# A nanobody against a Mesorhizobium UspA domain, substitution by substitution

## The starting design

The target is a UspA domain-containing protein from Mesorhizobium, and the sequence may cover just one domain. Every structure and every verdict on binding here comes from computation, with nothing measured.

Target sequence: MFRHILVPTDGSDQAQAAVVRAIEIAKEISAQITVLTVSEPFYASIVEPMRVTDTAEIHDRQAEVNAATVLGRAKVAASAANVNCSTIHLQHDSVYRAIIETADQRGCDLIVMTWPRRHTMLSHWHESKTVRVLKYCTVPVLVL

Starting nanobody: EVQLVESGGGLVQAGGSLRLSCVASGIDLSNRALAWYRQPPGNERDWVATIKNDLTQLADSVKGRFTVSRDNAKNTLYLQMNSLEPEDTATYYCWDLNSDIWGQGTLVTVSS

In silico complex, binder last:
């Protein structure tokens, strides 16, 4: 039986629904969860510019407050369900690799992810991180 | 040992303002990820705001009306609430992410 579920999240409504669902599964099977959010480095974000200019330091600090919000909401939800929850924020230029590496490093034996939806124009012309995790991960993946 | 104590709640008419305080003891609030949550009567706790590194995020429902700040000298987190609406009626809690410690809450009632 699975004992440690990794749940990646980008803070979107879809990702939050996946976190809630993973908490329900973890409760039912008495597993713990690790919730992971990945921030891209400032230079990776420059590929899609047209924002007011920020320094790398301001970008990194903004990413930290965003991660604190996303992970905090997940931890509060897990605590309400009496599910053991650890949270991790990583800065990484490859989200799918961060997911796979974290699963290995933390001893996760299941990954729970969402299938990308067409809520933004960007999601249909980028290779899905879910597809890449499915291609390269050796740990079972449950796609919601 | 670690305590968070909220104050400043009360009854206020719609359109009014309140400032909530969260005083910490046993921890230093500087550089911590802190949040305000609220629990409307009969509902679950909802995220209101986060502060980290003197940067803040606010829930969409309160943007433009609420402001979060921190006074490190007083070891106190603030929530300034303006243009209050009856839907803002809730018990407000401060929360520290790292320690997973909650305050006792302070009740805000907004009458029409």
């Amino acid at each position: 039986m699975f004992r440690h579920i990794l749940v990646p999240t980008d803070g979107s409504d879809q990702a939050q629904a996946a976190v809630v669902r993973a908490i329900e599964i973890a409760k039912e099977i008495s597993a713990q969860i690790t919730v992971l959010t990945v921030s891209e480095p400032f230079y990776a974000s420059i590929v899609e510019p047209m924002r007011v200019t920020d320094t790398a330091e301001i970008h990194d600090r903004q990413a930290e407050v965003n991660a604190a919000t996303v992970l905090g909401r997940a931890k509060v939800a897990a605590s309400a369900a009496n599910v053991n929850c650890s949270t991790i924020h990583l800065q990484h230029d490859s989200v799918y690799r961060a997911i796979i590496e974290t699963a290995d490093q933390r001893g996760c034996d299941l990954i729970v992810m969402t299938w990308p939806r067409r809520h933004t124009m960007l999601s249909h012309w980028h290779e899905s991180k879910t597809v890449r995790v499915l291609k390269y991960c050796t740990v079972p993946v449950l796609v919601l | 040992e670690v305590q968070l104590v909220e104050s400043g709640g009360g009854l206020v008419q719609a359109g009014g303002s309140l400032r909530l305080s969260c005083v910490a003891s046993g921890i230093d609030l500087s550089n911590r990820a802190l949040a305000w949550y609220r629990q409307p009567p009969g509902n679950e706790r909802d995220w209101v705001a986060t502060i980290k590194n003197d940067l803040t995020q606010l829930a969409d429902s309160v943007k433009g009306r609420f402001t979060v700040s921190r006074d490190n000298a007083k070891n106190t987190l603030y929530l300034q609430m303006n243009s209050l609406e009856p839907e803002d009626t809730a018990t407000y809690y401060c929360w520290d992410l790292n320690s997973d410690i909650w305050g006792q809450g302070t009740l805000v009632t907004v009458s029409s």

Residues are numbered sequentially along each chain, without an antibody numbering scheme.

The nanobody lies along a target helix, from R61 to V76. Its CDR2 covers one end: T50, K52, L55 and Q57 gather around target V65, while N53 hydrogen-bonds to target R61 and E64. Binder T50 and Q57 both hydrogen-bond to target T69, and Q57 also to N66.

Further along, framework W47 rests on target T69 and R73, and framework Y37 and W102 meet target V76. From CDR3, W95 covers target G72, K75 and V76, L97 touches A68, and D100 lies against K75.

Each step alters the working design, meaning the best one so far, and is compared with it.

## Step 1: A33T

A33T gives a predicted loss. Binder A33, in CDR1, only grazes target A68, and threonine does the same, so its hydroxyl finds no partner in this model. Framework Y37 gains a hydrogen bond to the backbone of target R73, but binder K52 leaves target V65 and binder N53 loses its bond to E64. That loosening of CDR2 may account for the result. The starting design stays.

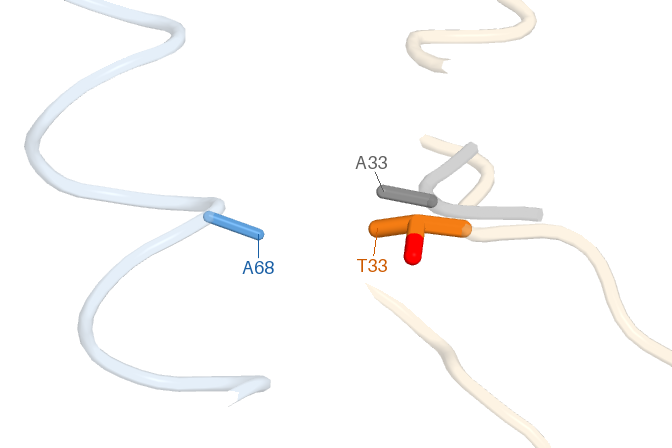
A33T beside target A68, with the old side chain in gray, the new one in orange and target residues in blue. In every panel, a dashed line is a polar contact in that particular model; a bond that most other predictions lack is treated as absent in the text.

## Step 2: K52M and Q57K

Together, K52M and Q57K are strongly disfavored by the calculation. In CDR2, K52 lies against target E64 and V65, and Q57 hydrogen-bonds to target N66 and T69. The pair removes a positive charge beside an acid and replaces a neutral amide with a charged group. The variant has no reliable placement on the target, so there are no new contacts to read, and neither substitution can be singled out. Both are dropped.

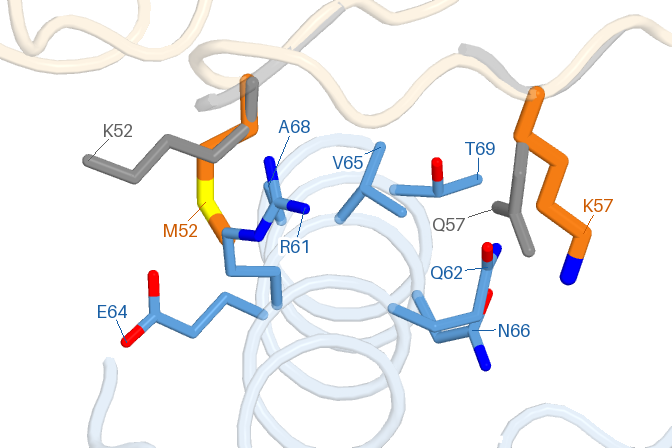
K52M and Q57K overlaid on the earlier design's pose, near target E64, V65, N66 and T69.

## Step 3: L55W and T56I

With L55W and T56I, the nanobody is predicted to bind far worse. CDR2 residue L55 sits against target R61, Q62 and V65, while its neighbor T56 just brushes V65. No trustworthy pose emerges for the variant. Tryptophan may be too large for the leucine's place, or isoleucine may disturb the loop; this step cannot separate the two. Neither is kept.

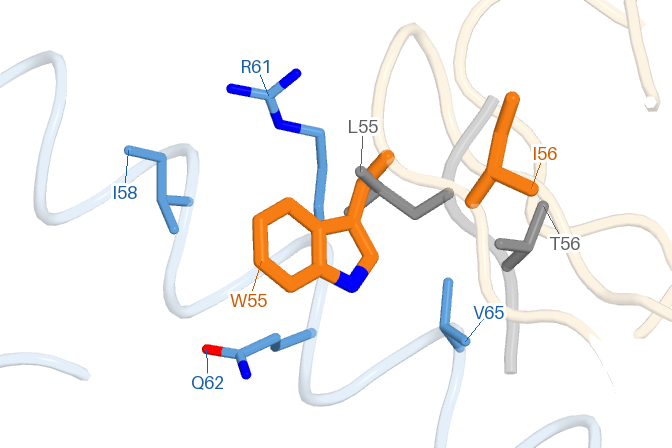
L55W and T56I with target I58, R61, Q62 and V65.

## Step 4: N98R

N98R produces a large predicted loss. Binder N98, in CDR3, makes only glancing contact with target K75, and the arginine variant cannot be placed with confidence. Repulsion from that lysine or a change in loop shape is conceivable, but such a light contact does not explain so large an effect. Asparagine stays.

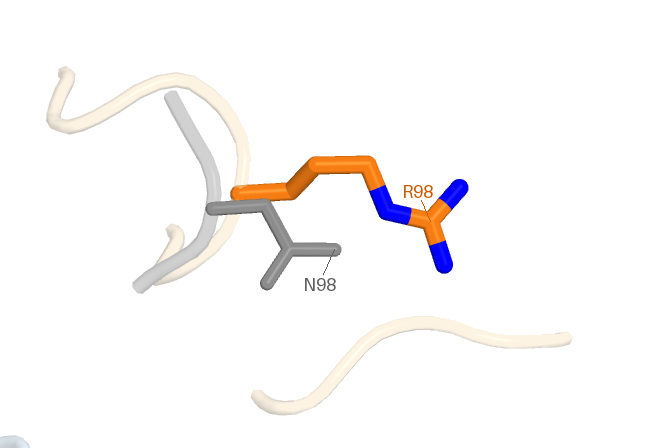
N98R laid onto the earlier design's pose, with no target residue close enough to be drawn.

## Step 5: N53L

The calculation strongly disfavors N53L. In the working design, N53 of CDR2 has a backbone hydrogen bond with target R61 and another hydrogen bond to E64. A leucine side chain cannot form hydrogen bonds, and the variant settles into no dependable pose. One inference is that this particular design leans on the link to E64. The substitution is set aside.

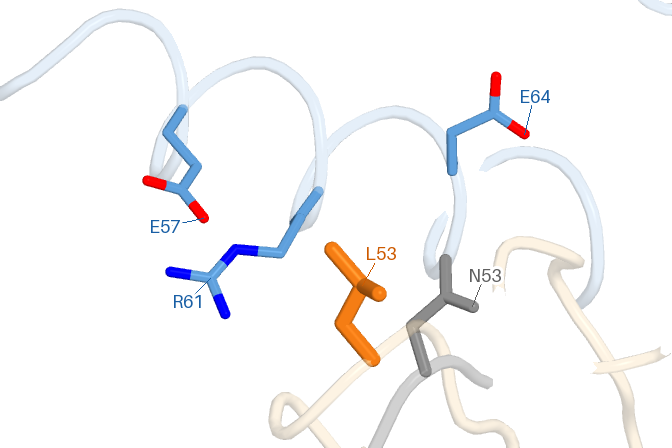
N53L with target E57, R61 and E64.

## Step 6: L97Y

L97Y brings a predicted gain. Leucine at this CDR3 position touches only target A68. Tyrosine instead lies against target L71 and G72, makes a backbone hydrogen bond with K75, and hydrogen-bonds to T87, beyond the helix. Glycine leaves an open patch on a helix surface, which suits a flat ring, and tyrosine also carries a polar tip that leucine lacks. This combination of reach and polarity plausibly explains the gain. Y97 enters the working design.

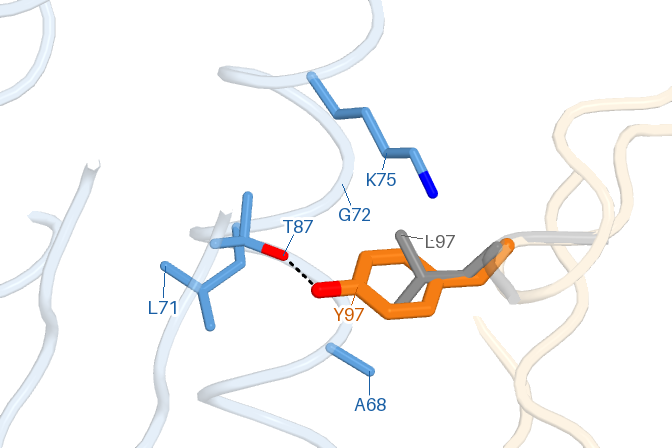
L97Y with target A68, L71, G72, K75 and T87.

## Step 7: K52L

K52L leaves predicted binding about the same. Leucine rests against target E64 and V65 just as the CDR2 lysine does, although binder L55 loses touch with target Q62. Lysine has a long hydrocarbon stem beneath its charge, and that stem may be what matters in this pose, since leucine can stand in for it. The working design keeps K52.

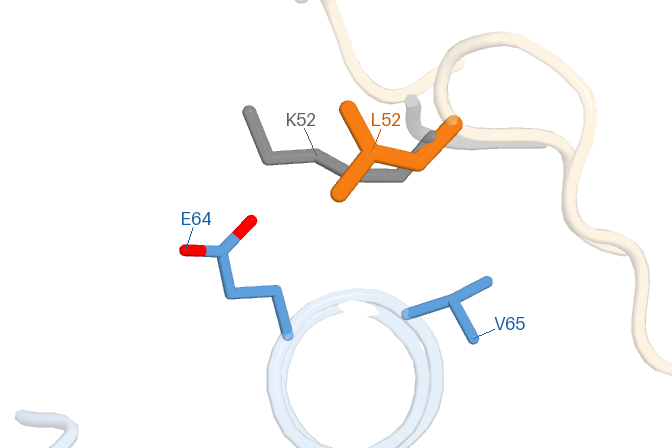
K52L against target E64 and V65.

## Step 8: A33T and L55V

The pair A33T and L55V is favored by the calculation. Where the CDR1 alanine only skims target A68, T33 now sits against target E64 and hydrogen-bonds to it, a natural pairing of hydroxyl and carboxylate. In CDR2, the shorter V55 preserves the leucine's contacts with target R61, Q62 and V65.

The surroundings adjust as well. Binder Y37 gains contact with target G72 and a hydrogen bond to the R73 backbone, and binder K52 trades target V65 for R61. Binder Q57 slips off target N66, and W95 off K75.

A33T alone was a predicted loss in step 1, before Y97 was present. Valine or tyrosine may let the threonine reach E64, but L55V is not tested alone, so the credit belongs to the pair in this setting. Both are carried forward.

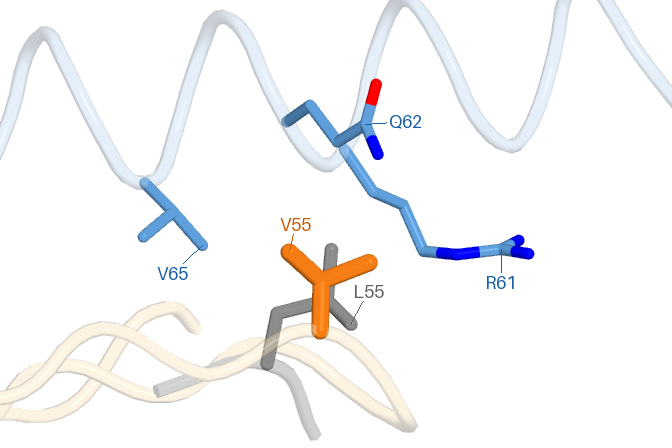
L55V against target R61, Q62 and V65.

## Step 9: T33K

T33K is predicted to bind much worse. Binder T33 fits against target E64 and hydrogen-bonds to it, whereas the lysine variant yields no convincing pose. A positive charge near a glutamate looks attractive, but a salt bridge needs the right distance, and lysine is probably too long for a space that accommodates alanine or threonine. T33 remains.

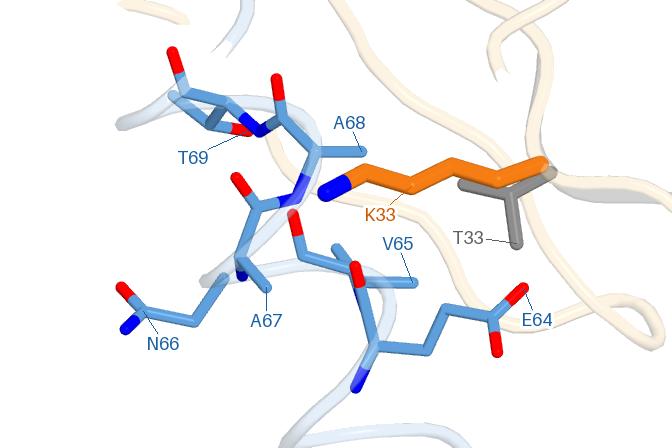
T33K overlaid on the earlier design's pose, beside the target stretch from E64 to T69.

## Step 10: Q57K

Q57K makes no clear difference to predicted binding. Both side chains lie against target V65, and the glutamine's hydrogen bond to target T69 gives way to one from lysine to N66, apparently an even exchange. This casts some suspicion on K52M, or on the combination, in step 2, though the working design has changed since then. Q57 is retained.

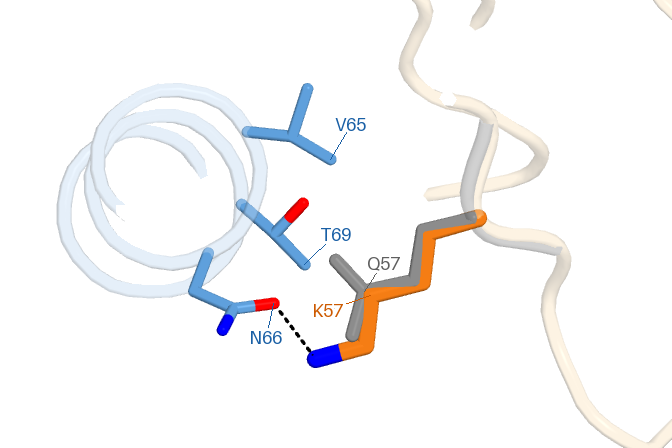
Q57K with target V65, N66 and T69.

## Step 11: T50D and Q57N

A large predicted loss follows T50D and Q57N. Both original CDR2 residues touch target V65 and hydrogen-bond to T69, and the variant has no credible placement. Aspartate would bring a charge against a partly nonpolar surface, which is costly without a counter-charge, while asparagine may be too short to reach as glutamine does. Either or both could be responsible, and the pair is discarded.

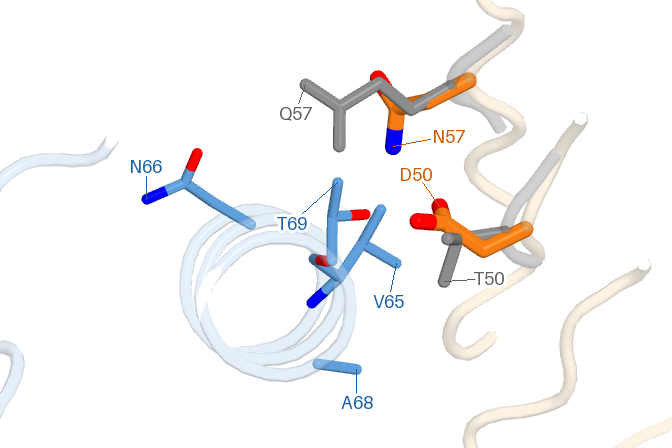
T50D and Q57N laid onto the earlier design's pose, near target V65, N66, A68 and T69.

## Step 12: K52F and D100E

Combining K52F with D100E gives a predicted loss. In the current working design, binder K52 lies against target R61 and E64 and forms a salt bridge with E64. Phenylalanine gives these up and scarcely reaches V65. In CDR3, E100 preserves the aspartate's salt bridge with target K75 and also lies against that lysine.

Binder T33 moves from target E64 to A68, losing its hydrogen bond, and Y37 leaves G72, while W95 gains K75 and V76. The weakened hold on E64 is a likely cause, though neither substitution is isolated. The working design is unchanged.

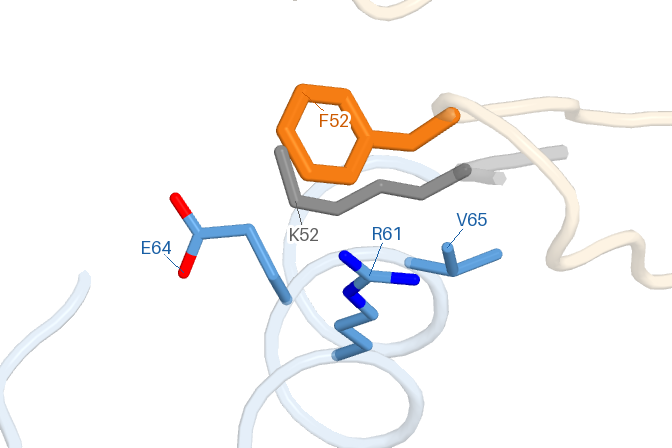
K52F with target R61, E64 and V65.

## Step 13: Q57M

For Q57M, the prediction is essentially level. Methionine keeps the contact with target V65 and replaces the hydrogen bond to T69 with nonpolar contact. Together with step 10, this suggests that a long, flexible side chain covering V65 is enough here, whatever its tip. Glutamine stays.

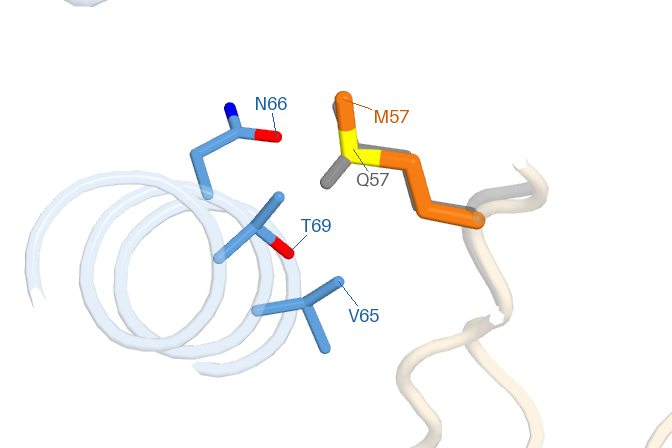
Q57M with target V65, N66 and T69.

## Step 14: D28N and N53L

D28N with N53L is predicted to bind about as well as the working design. Position 28, in CDR1, has no lasting target contact with either residue. Leucine 53 rests on target R61 as the asparagine now does, and binder W95 regains target K75.

The contrast with step 5 is instructive. N53 no longer bonds to target E64, which binder T33 and K52 now hold, so replacing it may cost little. Compensation by D28N cannot be excluded. Neither substitution is adopted.

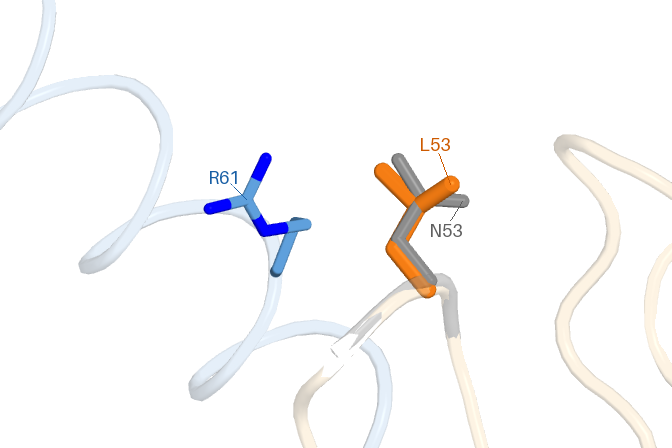
N53L beside target R61.

## Step 15: D54E

D54E is neutral in the calculation. Binder D54, in CDR2, forms a salt bridge with target R61, while the longer glutamate makes no persistent target contact. The bridge therefore seems to contribute little, as is common where water competes for both charges. D54 is kept.

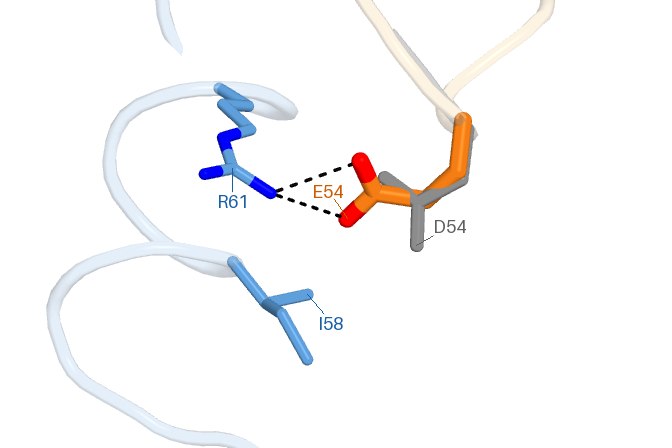
D54E near target I58 and R61.

## Step 16: T50Y

With T50Y, predicted binding falls sharply. Binder T50 sits against target V65 and hydrogen-bonds to T69, and the tyrosine variant finds no reliable pose. Tyrosine retains a hydroxyl but places it at the far end of a bulky ring, which probably cannot fit so close to the helix. Along with step 11, this points toward a small, uncharged residue. T50 stays.

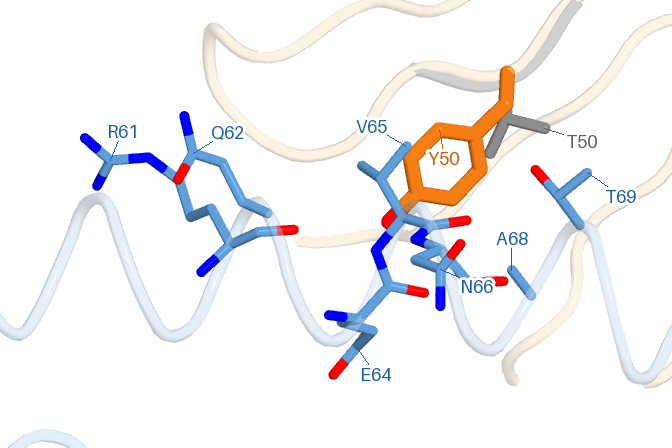
T50Y overlaid on the earlier design's pose, with target residues including V65, A68 and T69.

## The final design

The best design overall is the one from step 8, carrying A33T, L55V and L97Y. It is predicted to bind better than the start, with a confidently modelled interface.

Final nanobody: EVQLVESGGGLVQAGGSLRLSCVASGIDLSNRTLAWYRQPPGNERDWVATIKNDVTQLADSVKGRFTVSRDNAKNTLYLQMNSLEPEDTATYYCWDYNSDIWGQGTLVTVSS

In this model, Y97 lies against target E64 and A68, so the contacts seen in step 6 are not a fixed feature. Its neighbor N98 hydrogen-bonds to target E64.

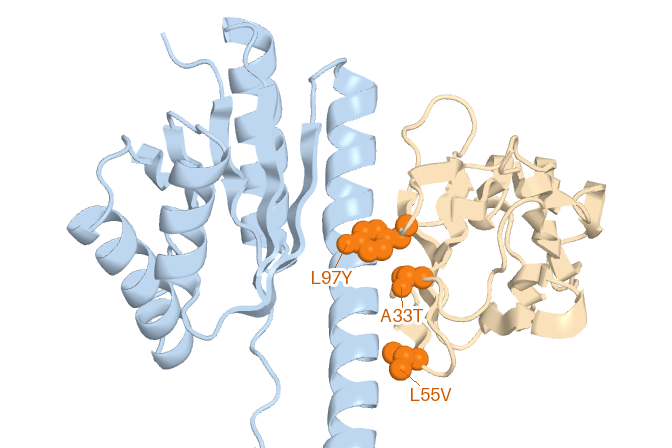
The final complex, with the target in pale blue, the binder in pale orange and the side chains that differ from the start as orange spheres.

## What this target wants from a binder

The predictions favor a binder that follows the helix and surrounds target E64 with polar partners: threonine at binder position 33, lysine at 52 and asparagine at 98. Around target V65 and T69, they favor compact residues at 50 and 55, such as threonine and valine, and a long, flexible one at 57, where glutamine, lysine and methionine fare alike.

Tyrosine is favored over leucine at binder position 97. Aromatic Y37, W47, W95 and W102 cover the helix from target T69 to V76, and an acid at 100 pairs with target K75, although the individual contributions of these residues are untested. Binder positions 53 and 54 appear more forgiving in the final setting.

The calculations argue against lysine at 33, tyrosine at 50 and arginine at 98. Aspartate at 50, methionine or phenylalanine at 52, and tryptophan at 55 also warrant caution, though each appears only within a disfavored pair. Above all, the predictions favor side chains that fit close to the helix and preserve the hold on target E64, each judged in the design that will carry it.